# Substitutions in a minibinder against a DUF3224 protein

The target was a DUF3224 domain-containing protein from Acetobacteraceae. Its binding site lay across several β-strands and their adjoining loops, faced by the strands and second helix of a 73-residue minibinder. All structures and effects on binding were computed, not measured.

Target sequence: MTPPDMTAHAVGTFTVDLRPEAEFDRLFSRLSFTKRFQGDLEGASSGGMFGARTDTPGSAGYVAMERISGRLNGREGTFALQHSGTLTRGRAESSVTVVPDSGTGDLTGLYGSMTIDQSDGSHRYSFDYGFNYETE

Starting binder sequence: EKTLEELIKELKEKMKEKGADGKVKLALMMPMPDKFVYVFVYDDKDNLHQFRFPPAAWNLAVEFLDEAKKLIN

Co-folded model of the target and the binder:
């Protein structure tokens, strides 16, 4: 076997607790949240989300930030995820990526992206990640 | 397939089950990562009630939000 890359993979689930905070300008909303992750990523996070709806049915957008503290496949530390998503008349696109250089402790240099599958009503994550050797 | 009237009745019943006086502190609409839009209602006893709508039911979600906001006062 050849080790062609430094990318690793983590899977699991999370639960989430939401706290709506505010509506402003009629169409904009803010909430905060906490999560607890199980599986290859074990830990908790907190964060915030801003959303904007429009007067066009099915069209909206959101952004979110969260900081995770925990253990990723045995590496302890913290990191941040940034989320963005759009609905365009019902069609969804989204991304979840590591905030650059947000990793601490054994997660220093972490980069990656996450997908979240909620099709069955659960919150399943799939996190593809690696470490930036140039940060040292 | 729920009507606006049924949704409002459901909200009021859920609030009563949790001990709220039928008053709302906050109602807002938020697009969420599961591709649905949600109406969140925070009642006067700090309970969160959430209602999930597909994009096809967008106008119903807006109407529900507007009705829920009438309970703030």
């Amino acid at each position: 076997m050849t080790p062609p890359d430094m990318t690793a993979h983590a899977v699991g689930t999370f639960t989430v607790d939401l706290r709506p905070e505010a509506e402003f300008d009629r169409l904009f909303s803010r909430l905060s949240f906490t999560k607890r992750f199980q599986g290859d990523l074990e830990g908790a996070s907190s964060g915030g989300m801003f959303g904007a709806r429009t007067d066009t049915p099915g069209s909206a957008g959101y952004v979110a930030m969260e900081r995770i503290s925990g253990r990723l496949n045995g590496r302890e530390g913290t990191f941040a995820l940034q989320h963005s998503g759009t609905l365009t008349r019902g069609r969804a696109e989204s991304s979840v990526t590591v905030v650059p250089d947000s990793g601490t402790g054994d997660l220093t240099g972490l980069y990656g992206s996450m997908t979240i599958d909620q099709s069955d009503g659960s919150h399943r994550y799939s996190f593809d990640y690696g470490f930036n050797y140039e940060t040292e | 397939e729920k009507t606006l009237e049924e949704l409002i009745k459901e909200l009021k019943e859920k609030m009563k089950e949790k001990g709220a006086d039928g008053k709302v502190k906050l109602a807002l609409m938020m697009p969420m990562p599961d591709k649905f839009v949600y109406v969140f209602v925070y009642d006067d006893k700090d309970n969160l009630h959430q209602f999930r709508f597909p994009p096809a039911a967008w106008n119903l979600a807006v109407e529900f939000l507007d009705e829920a906001k009438k309970l703030i006062n």

Each mutant was made from, and compared with, the parent, meaning the best design up to that point. Substitutions always refer to the binder and were carried forward only where stated.

## 1. p.Pro31His/p.Leu65Lys

Binder Pro31, in strand 1, rested on target Gly51, Ala60 and Gly61, while helical Leu65 grazed target Glu23 and Arg53. The mutant was predicted to be a looser binder than the parent. It could not be placed reliably on the target, so contacts offered no explanation, though histidine may have been too bulky for proline's seat.

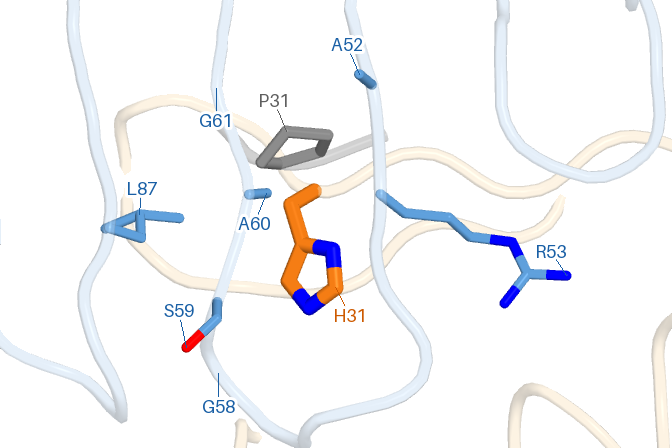
p.Pro31His near target Gly58, Ala60 and Gly61, with the old side chain gray, the new one orange and target residues blue. Each close-up shows one of several predicted models, with close polar atoms joined by dashes; the discussion ignores those that don't recur across predictions.

## 2. p.Trp58Tyr/p.Leu65Ala

In binder helix 2, Trp58 covered target Arg53 and Pro57 through Ala60, and Leu65 skimmed target Glu23 and Arg53. The substitutions loosened the modelled grip. Tyrosine hydrogen-bonded to the backbone of target Thr54 and Ser59 but packed only against Pro57 and Gly58; alanine made no lasting contact. The new bonds may not have repaid the lost packing.

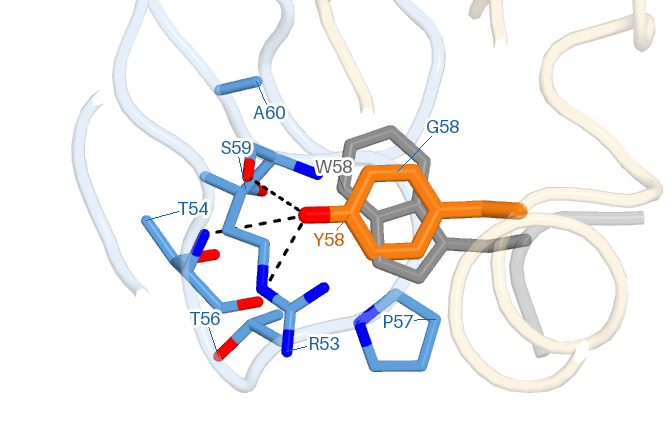
p.Trp58Tyr beside target Arg53, Thr54, Pro57 and Ser59.

## 3. p.Asp34Glu/p.Trp58Val

Binder Asp34, in a loop, touched target Gln118, and binder Trp58 lay over target Arg53 and the Pro57 loop. This pair greatly weakened the predicted interaction. No dependable bound arrangement emerged. Valine was probably too small to replace the indole ring, although the longer acid may also have contributed.

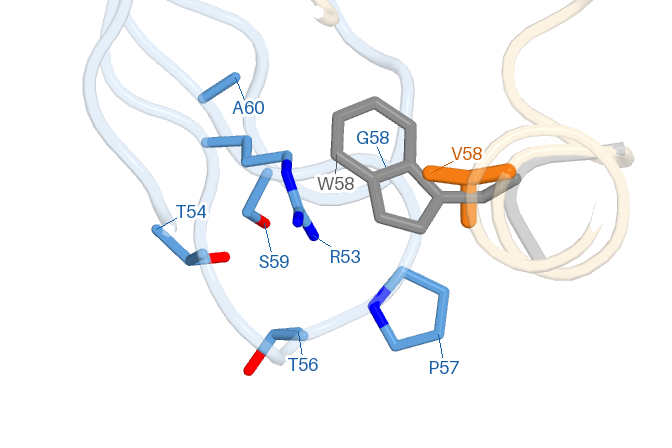
p.Trp58Val laid onto the parent's pose, near target Arg53, Pro57 and Ala60.

## 4. p.Lys35Gly/p.Val62Glu

Binder Lys35, in strand 2, leaned on target Ala92, and Val62, in helix 2, just reached target Arg53. Against the parent, the mutant was predicted to bind tighter, and it became the new parent. The glutamate formed a salt bridge with target Arg53, while glycine only brushed target Leu87 and Ala92. Charge pairing was a plausible reason, but neither substitution was tested alone.

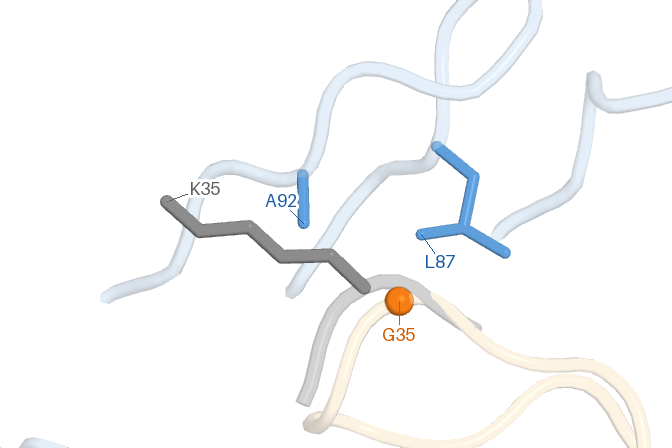
p.Lys35Gly beside target Leu87 and Ala92.

## 5. p.Leu26Tyr/p.Phe40Leu

Binder Leu26, in strand 1, lightly touched target Pro20 through Ala22, and Phe40, in strand 2, sat against target Leu18, Pro20 and Leu31. The result was a looser predicted binder. Tyrosine packed against target Pro20 and hydrogen-bonded to its backbone, but the new leucine fell short of target Leu31. Poorer coverage of this hydrophobic patch may have outweighed the added contacts.

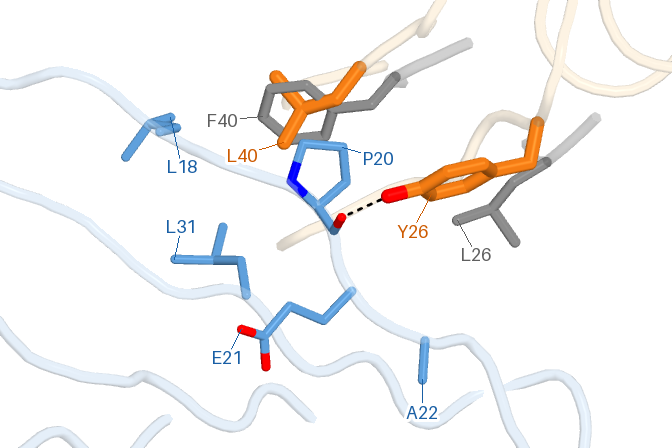
p.Leu26Tyr/p.Phe40Leu with target Leu18, Pro20 and Leu31.

## 6. p.Gly35Phe/p.Lys69Gln

Binder Gly35 scarcely met target Leu87 and Ala92, while Lys69, in helix 2, formed a salt bridge with target Glu23. With both replaced, the computed grip slackened. Phenylalanine spread over target Leu87 and Ala92 through Ser94, but the salt bridge disappeared, as did the backbone hydrogen bond from binder Met29 to target Ser29. Those polar links were perhaps worth more than the extra packing.

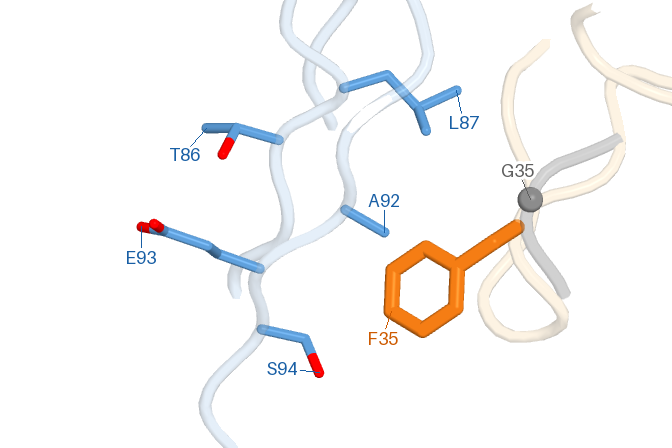
p.Gly35Phe among target Leu87, Ala92, Glu93 and Ser94.

## 7. p.Asp34Ser/p.Lys69Gln

Binder Asp34 lay against target Gln118, and binder Lys69 paired with target Glu23. These substitutions sharply weakened the modelled interaction. Serine kept the contact with target Gln118, uncharged glutamine hardly reached target Glu23, and binder Pro31 left target Gly51. The missing salt bridge, shared with mutant 6, was a likely factor, though the contacts did not explain the size of the drop.

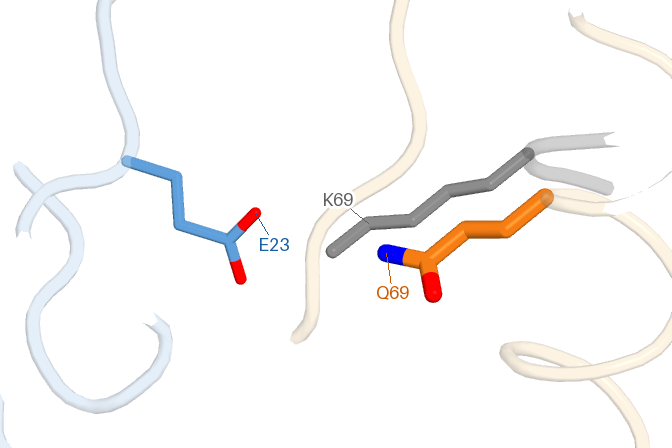
p.Lys69Gln opposite target Glu23.

## 8. p.Leu28Gln/p.Gly35Pro/p.Leu48Met

Binder Leu28, in strand 1, contacted target Pro20, Ala22 and Ser29; Gly35 grazed target Leu87 and Ala92; and Leu48, in strand 3, rested on target Pro20. Compared with the parent, predicted binding was far weaker. Glutamine hydrogen-bonded to the backbone of target Glu21 but packed only against Ser29, while proline and methionine made glancing contacts. Lost nonpolar cover around target Pro20, or backbone strain from the new proline, could have been responsible.

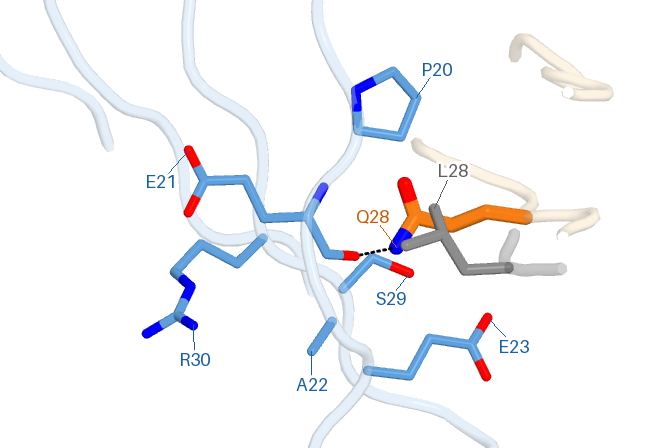
p.Leu28Gln near target Pro20, Glu21, Ala22 and Ser29.

## 9. p.Leu48Tyr/p.Pro55Thr

Binder Leu48 touched target Pro20, and the binder's loop residue Pro55 touched target Gly90. The mutant was predicted to be about as tight a binder as the parent, which was retained. Tyrosine reached target Arg19 as well as Pro20, and threonine met target Pro57. Binder Met29 switched its backbone hydrogen bond from target Ser29 to Arg53. Gains and losses apparently balanced.

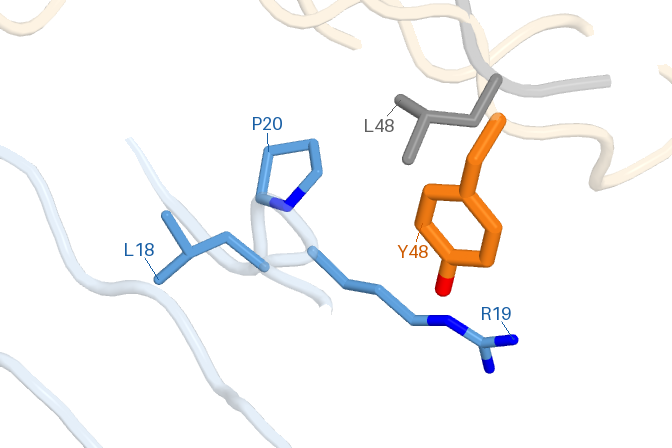
p.Leu48Tyr alongside target Leu18, Arg19 and Pro20.

## 10. p.Phe36Val/p.Phe40Asp

In binder strand 2, Phe36 brushed target Leu87, and Phe40 covered target Leu18, Pro20 and Leu31. Replacing both rings loosened the predicted grip severely. The binder's placement became uncertain. Putting a charge against a hydrophobic patch was probably costly, and losing two aromatic residues may also have unsettled the binder's fold.

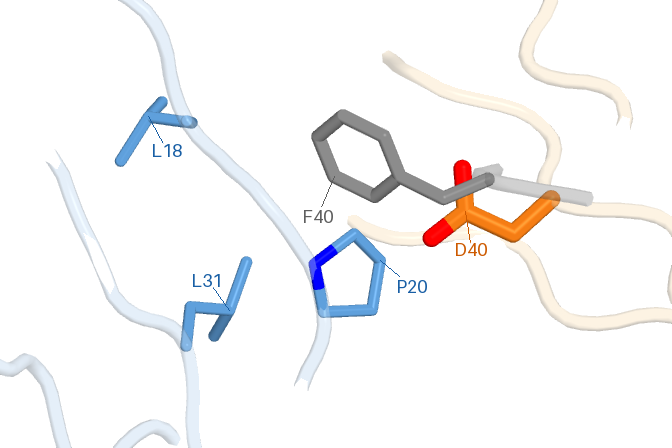
p.Phe40Asp with target Leu18, Pro20 and Leu31.

## 11. p.Leu48Tyr/p.Glu62Ala

Binder Leu48 lay on target Pro20, and binder Glu62 was salt-bridged to target Arg53. Together the substitutions weakened the computed interaction. Tyrosine kept the contact with target Pro20, although binder Tyr42 no longer packed there, and alanine had no stable partner. Since p.Leu48Tyr had been tolerated in mutant 9, the broken salt bridge was the likelier cause.

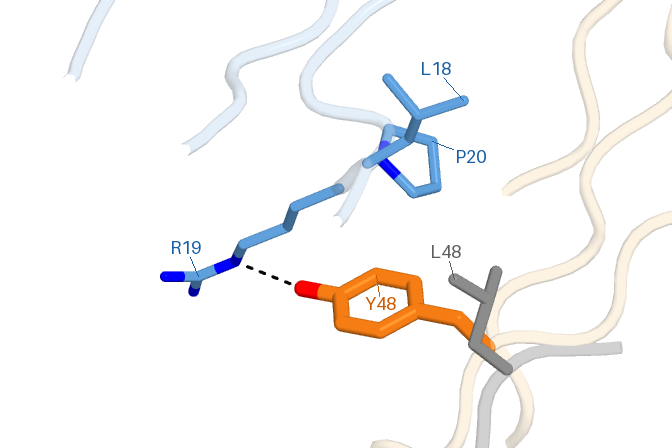
p.Leu48Tyr facing target Leu18 through Pro20.

## 12. p.Leu28Ile/p.Tyr42Leu

Binder Leu28 touched target Pro20, Ala22 and Ser29, while Tyr42, in strand 2, rested on target Pro20 and hydrogen-bonded to its backbone. Set against the parent, this mutant bound tighter in the prediction and was carried forward. Isoleucine contacted target Pro20, Glu23 and Ser29, and the new leucine merely skimmed target Arg19 and Pro20. Binder Leu26 settled on target Pro20, and binder Asp46 gained a salt bridge with target Arg19. Removing the ring may have let these neighbours approach, though the two substitutions were not separated.

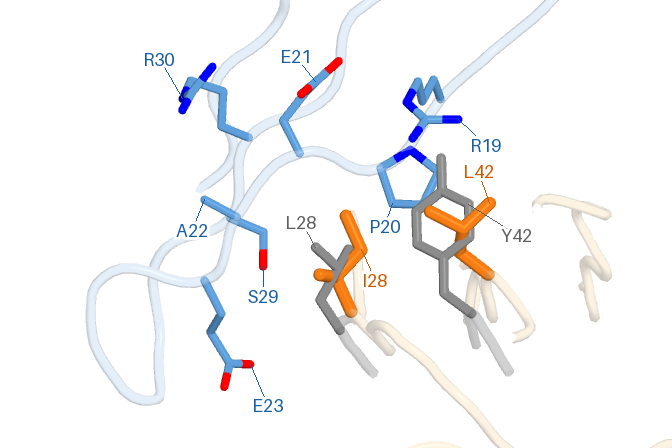
p.Leu28Ile/p.Tyr42Leu around target Arg19, Pro20, Glu23 and Ser29.

## 13. p.Pro31Ile/p.Met32Arg

In binder strand 1, Pro31 sat on target Gly51 and Ala60, and Met32 on target Met49. The resulting binder was predicted to be far looser. Isoleucine met target Gly58, Ala60 and Leu87, and arginine lay against target Leu18. Binder Met29 lost its hydrogen bond to target Ser29, binder Met30 left target Ser29 and Arg30, and binder Glu62 neared the like-charged target Asp55. Added bulk and charge seemed to have displaced the strand.

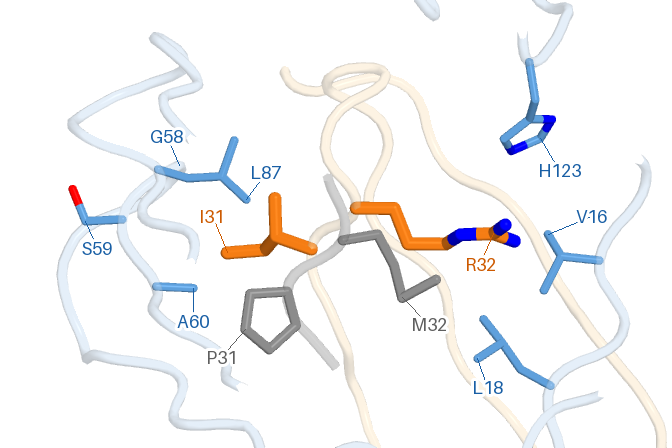
p.Pro31Ile/p.Met32Arg near target Leu18, Gly58, Ala60 and Leu87.

## 14. p.Ile28Leu/p.Pro33Lys

Binder Ile28 contacted target Pro20, Glu23 and Ser29, and the binder's loop residue Pro33 lay against target Tyr62. The change relaxed the modelled grip. Lysine hydrogen-bonded to target Tyr62 and His83 and touched Ile116, but leucine missed target Glu23, and binder Pro31 shifted from target Gly51 to Tyr62. Losing proline's rigidity, or undoing part of mutant 12, may have cost more than the new bonds supplied.

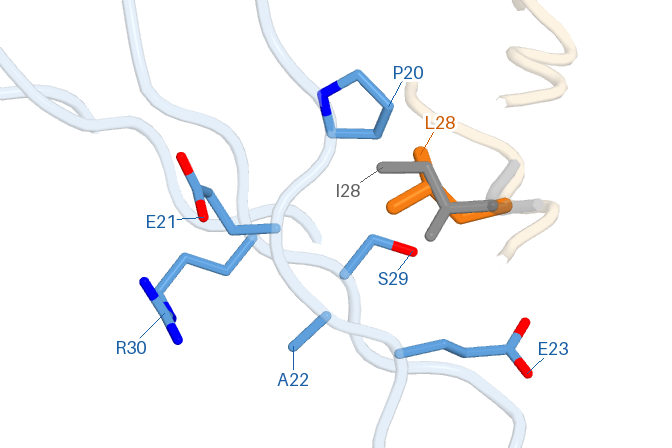
p.Ile28Leu beside target Pro20, Glu23 and Ser29.

## 15. p.Met32Leu/p.Asp34Glu

Binder Met32 touched target Met49, and binder Asp34 touched target Gln118. These substitutions weakened the predicted interaction by a wide margin. Leucine lost target Met49 and only grazed Tyr62 and Leu87. Glutamate hydrogen-bonded to the backbone of target Gln118 and Ser119 but crowded Asp117, while binder Lys69 approached target Arg53. Lost packing and like-charge repulsion were both plausible causes, despite the conservative chemistry of each swap.

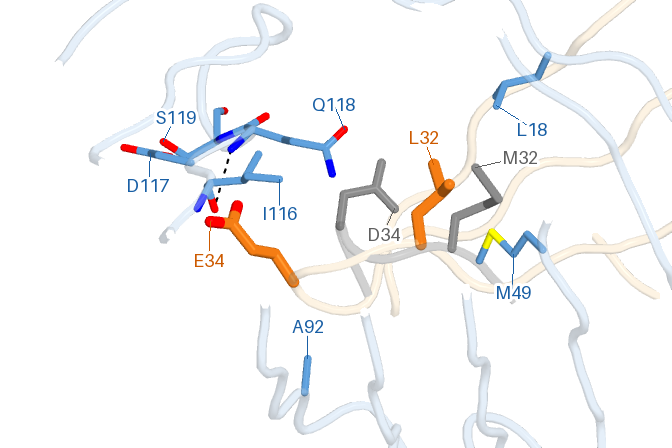
p.Met32Leu/p.Asp34Glu with target Met49, Asp117, Gln118 and Ser119.

## 16. p.Val37Pro/p.Gln50Glu/p.Pro55Val

Binder Val37, in strand 2, had no persistent target contact; Gln50, in strand 3, brushed target Leu18; and Pro55 rested on target Gly90. Relative to the parent, the mutant was predicted to bind tighter, and it took the parent's place. The new valine kept target Gly90, the other two new residues made no lasting contact, and binder Met32 gained target Leu31. The contacts explained little; a subtle adjustment of the binder's sheet was one possibility.

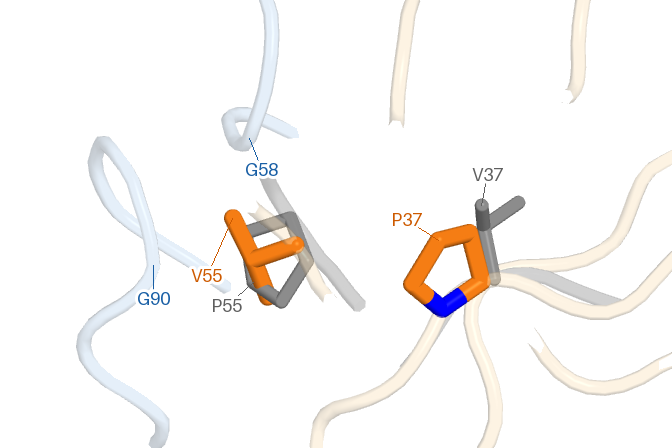
p.Val37Pro/p.Pro55Val with target Gly58 and Gly90.

## 17. p.Gly35Ser/p.Leu42Trp

Binder Gly35 made faint contact with target Leu87 and Ala92, as did binder Leu42 with target Arg19 and Pro20. This mutant came out as a much looser predicted binder. No trustworthy complex was obtained. Tryptophan may have crowded a position where tyrosine had earlier given way to leucine, or the backbone may have needed glycine's flexibility.

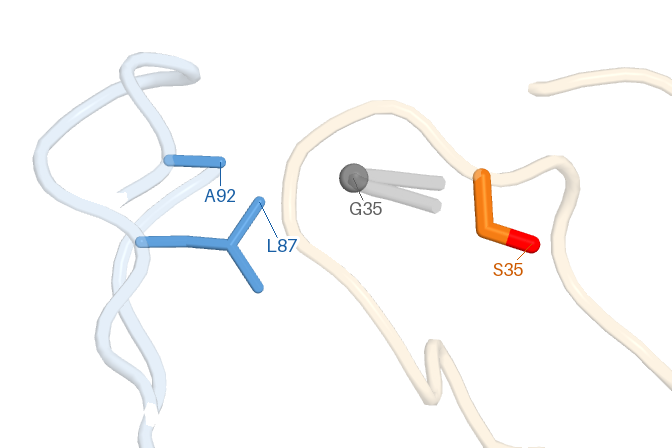
p.Gly35Ser laid onto the parent's pose, beside target Leu87 and Ala92.

## 18. p.Ala27Lys/p.Phe40Tyr

Binder Ala27, in strand 1, just reached target Glu23, and binder Phe40 lay on target Leu18, Pro20 and Leu31. With these substitutions, the expected grip was greatly loosened. The binding geometry was unresolved. Burying a hydroxyl in the nonpolar patch could have been unfavorable, but the long, charged lysine could not be ruled out.

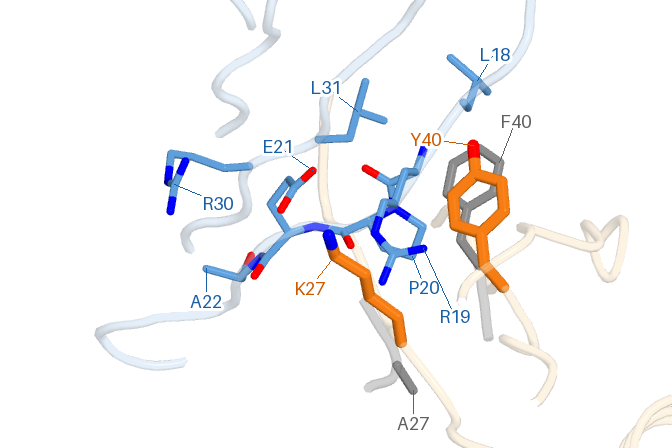
p.Ala27Lys/p.Phe40Tyr laid onto the parent's pose, near target Leu18, Pro20 and Leu31.

## The final design and what the target favored

Mutant 16 was the best design overall and was predicted to bind far more tightly than the starting binder. It combined the substitutions of mutants 4, 12 and 16: p.Leu28Ile/p.Lys35Gly/p.Val37Pro/p.Tyr42Leu/p.Gln50Glu/p.Pro55Val/p.Val62Glu.

Final binder sequence: EKTLEELIKELKEKMKEKGADGKVKLAIMMPMPDGFPYVFVLDDKDNLHEFRFPVAAWNLAEEFLDEAKKLIN

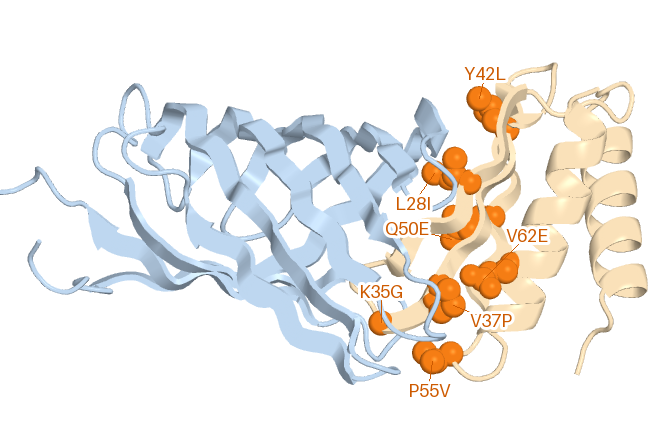
The final complex, with the target pale blue, the binder pale orange and side chains that differ from the start as orange spheres.

Because substitutions always came in groups, preferences at single positions remained inferences. The predictions favored a nonpolar centre, with binder Leu26, Ile28, Phe40 and Leu48 around target Pro20, and binder Met30 and Met32 on target Leu31 and Met49. Binder Met29 added a backbone hydrogen bond to target Ser29. Compact prolines suited binder positions 31 and 33, and a broad tryptophan ring at 58 suited target Arg53 and the Pro57 loop.

Around that centre, the predictions favored complementary charges: binder Asp46, Glu62 and Lys69 opposite target Arg19, Arg53 and Glu23, respectively. The best design also kept aspartate at binder position 34, glycine at 35 and leucine at 42, while positions 48 and 55 allowed some variation.

The predictions argued against polar or charged replacements at binder positions 28, 32 and 40, smaller side chains at 40 and 58, extra bulk at 31 and 42, and like charges brought together. New hydrogen bonds repeatedly failed to improve predicted binding when existing packing was lost along the way.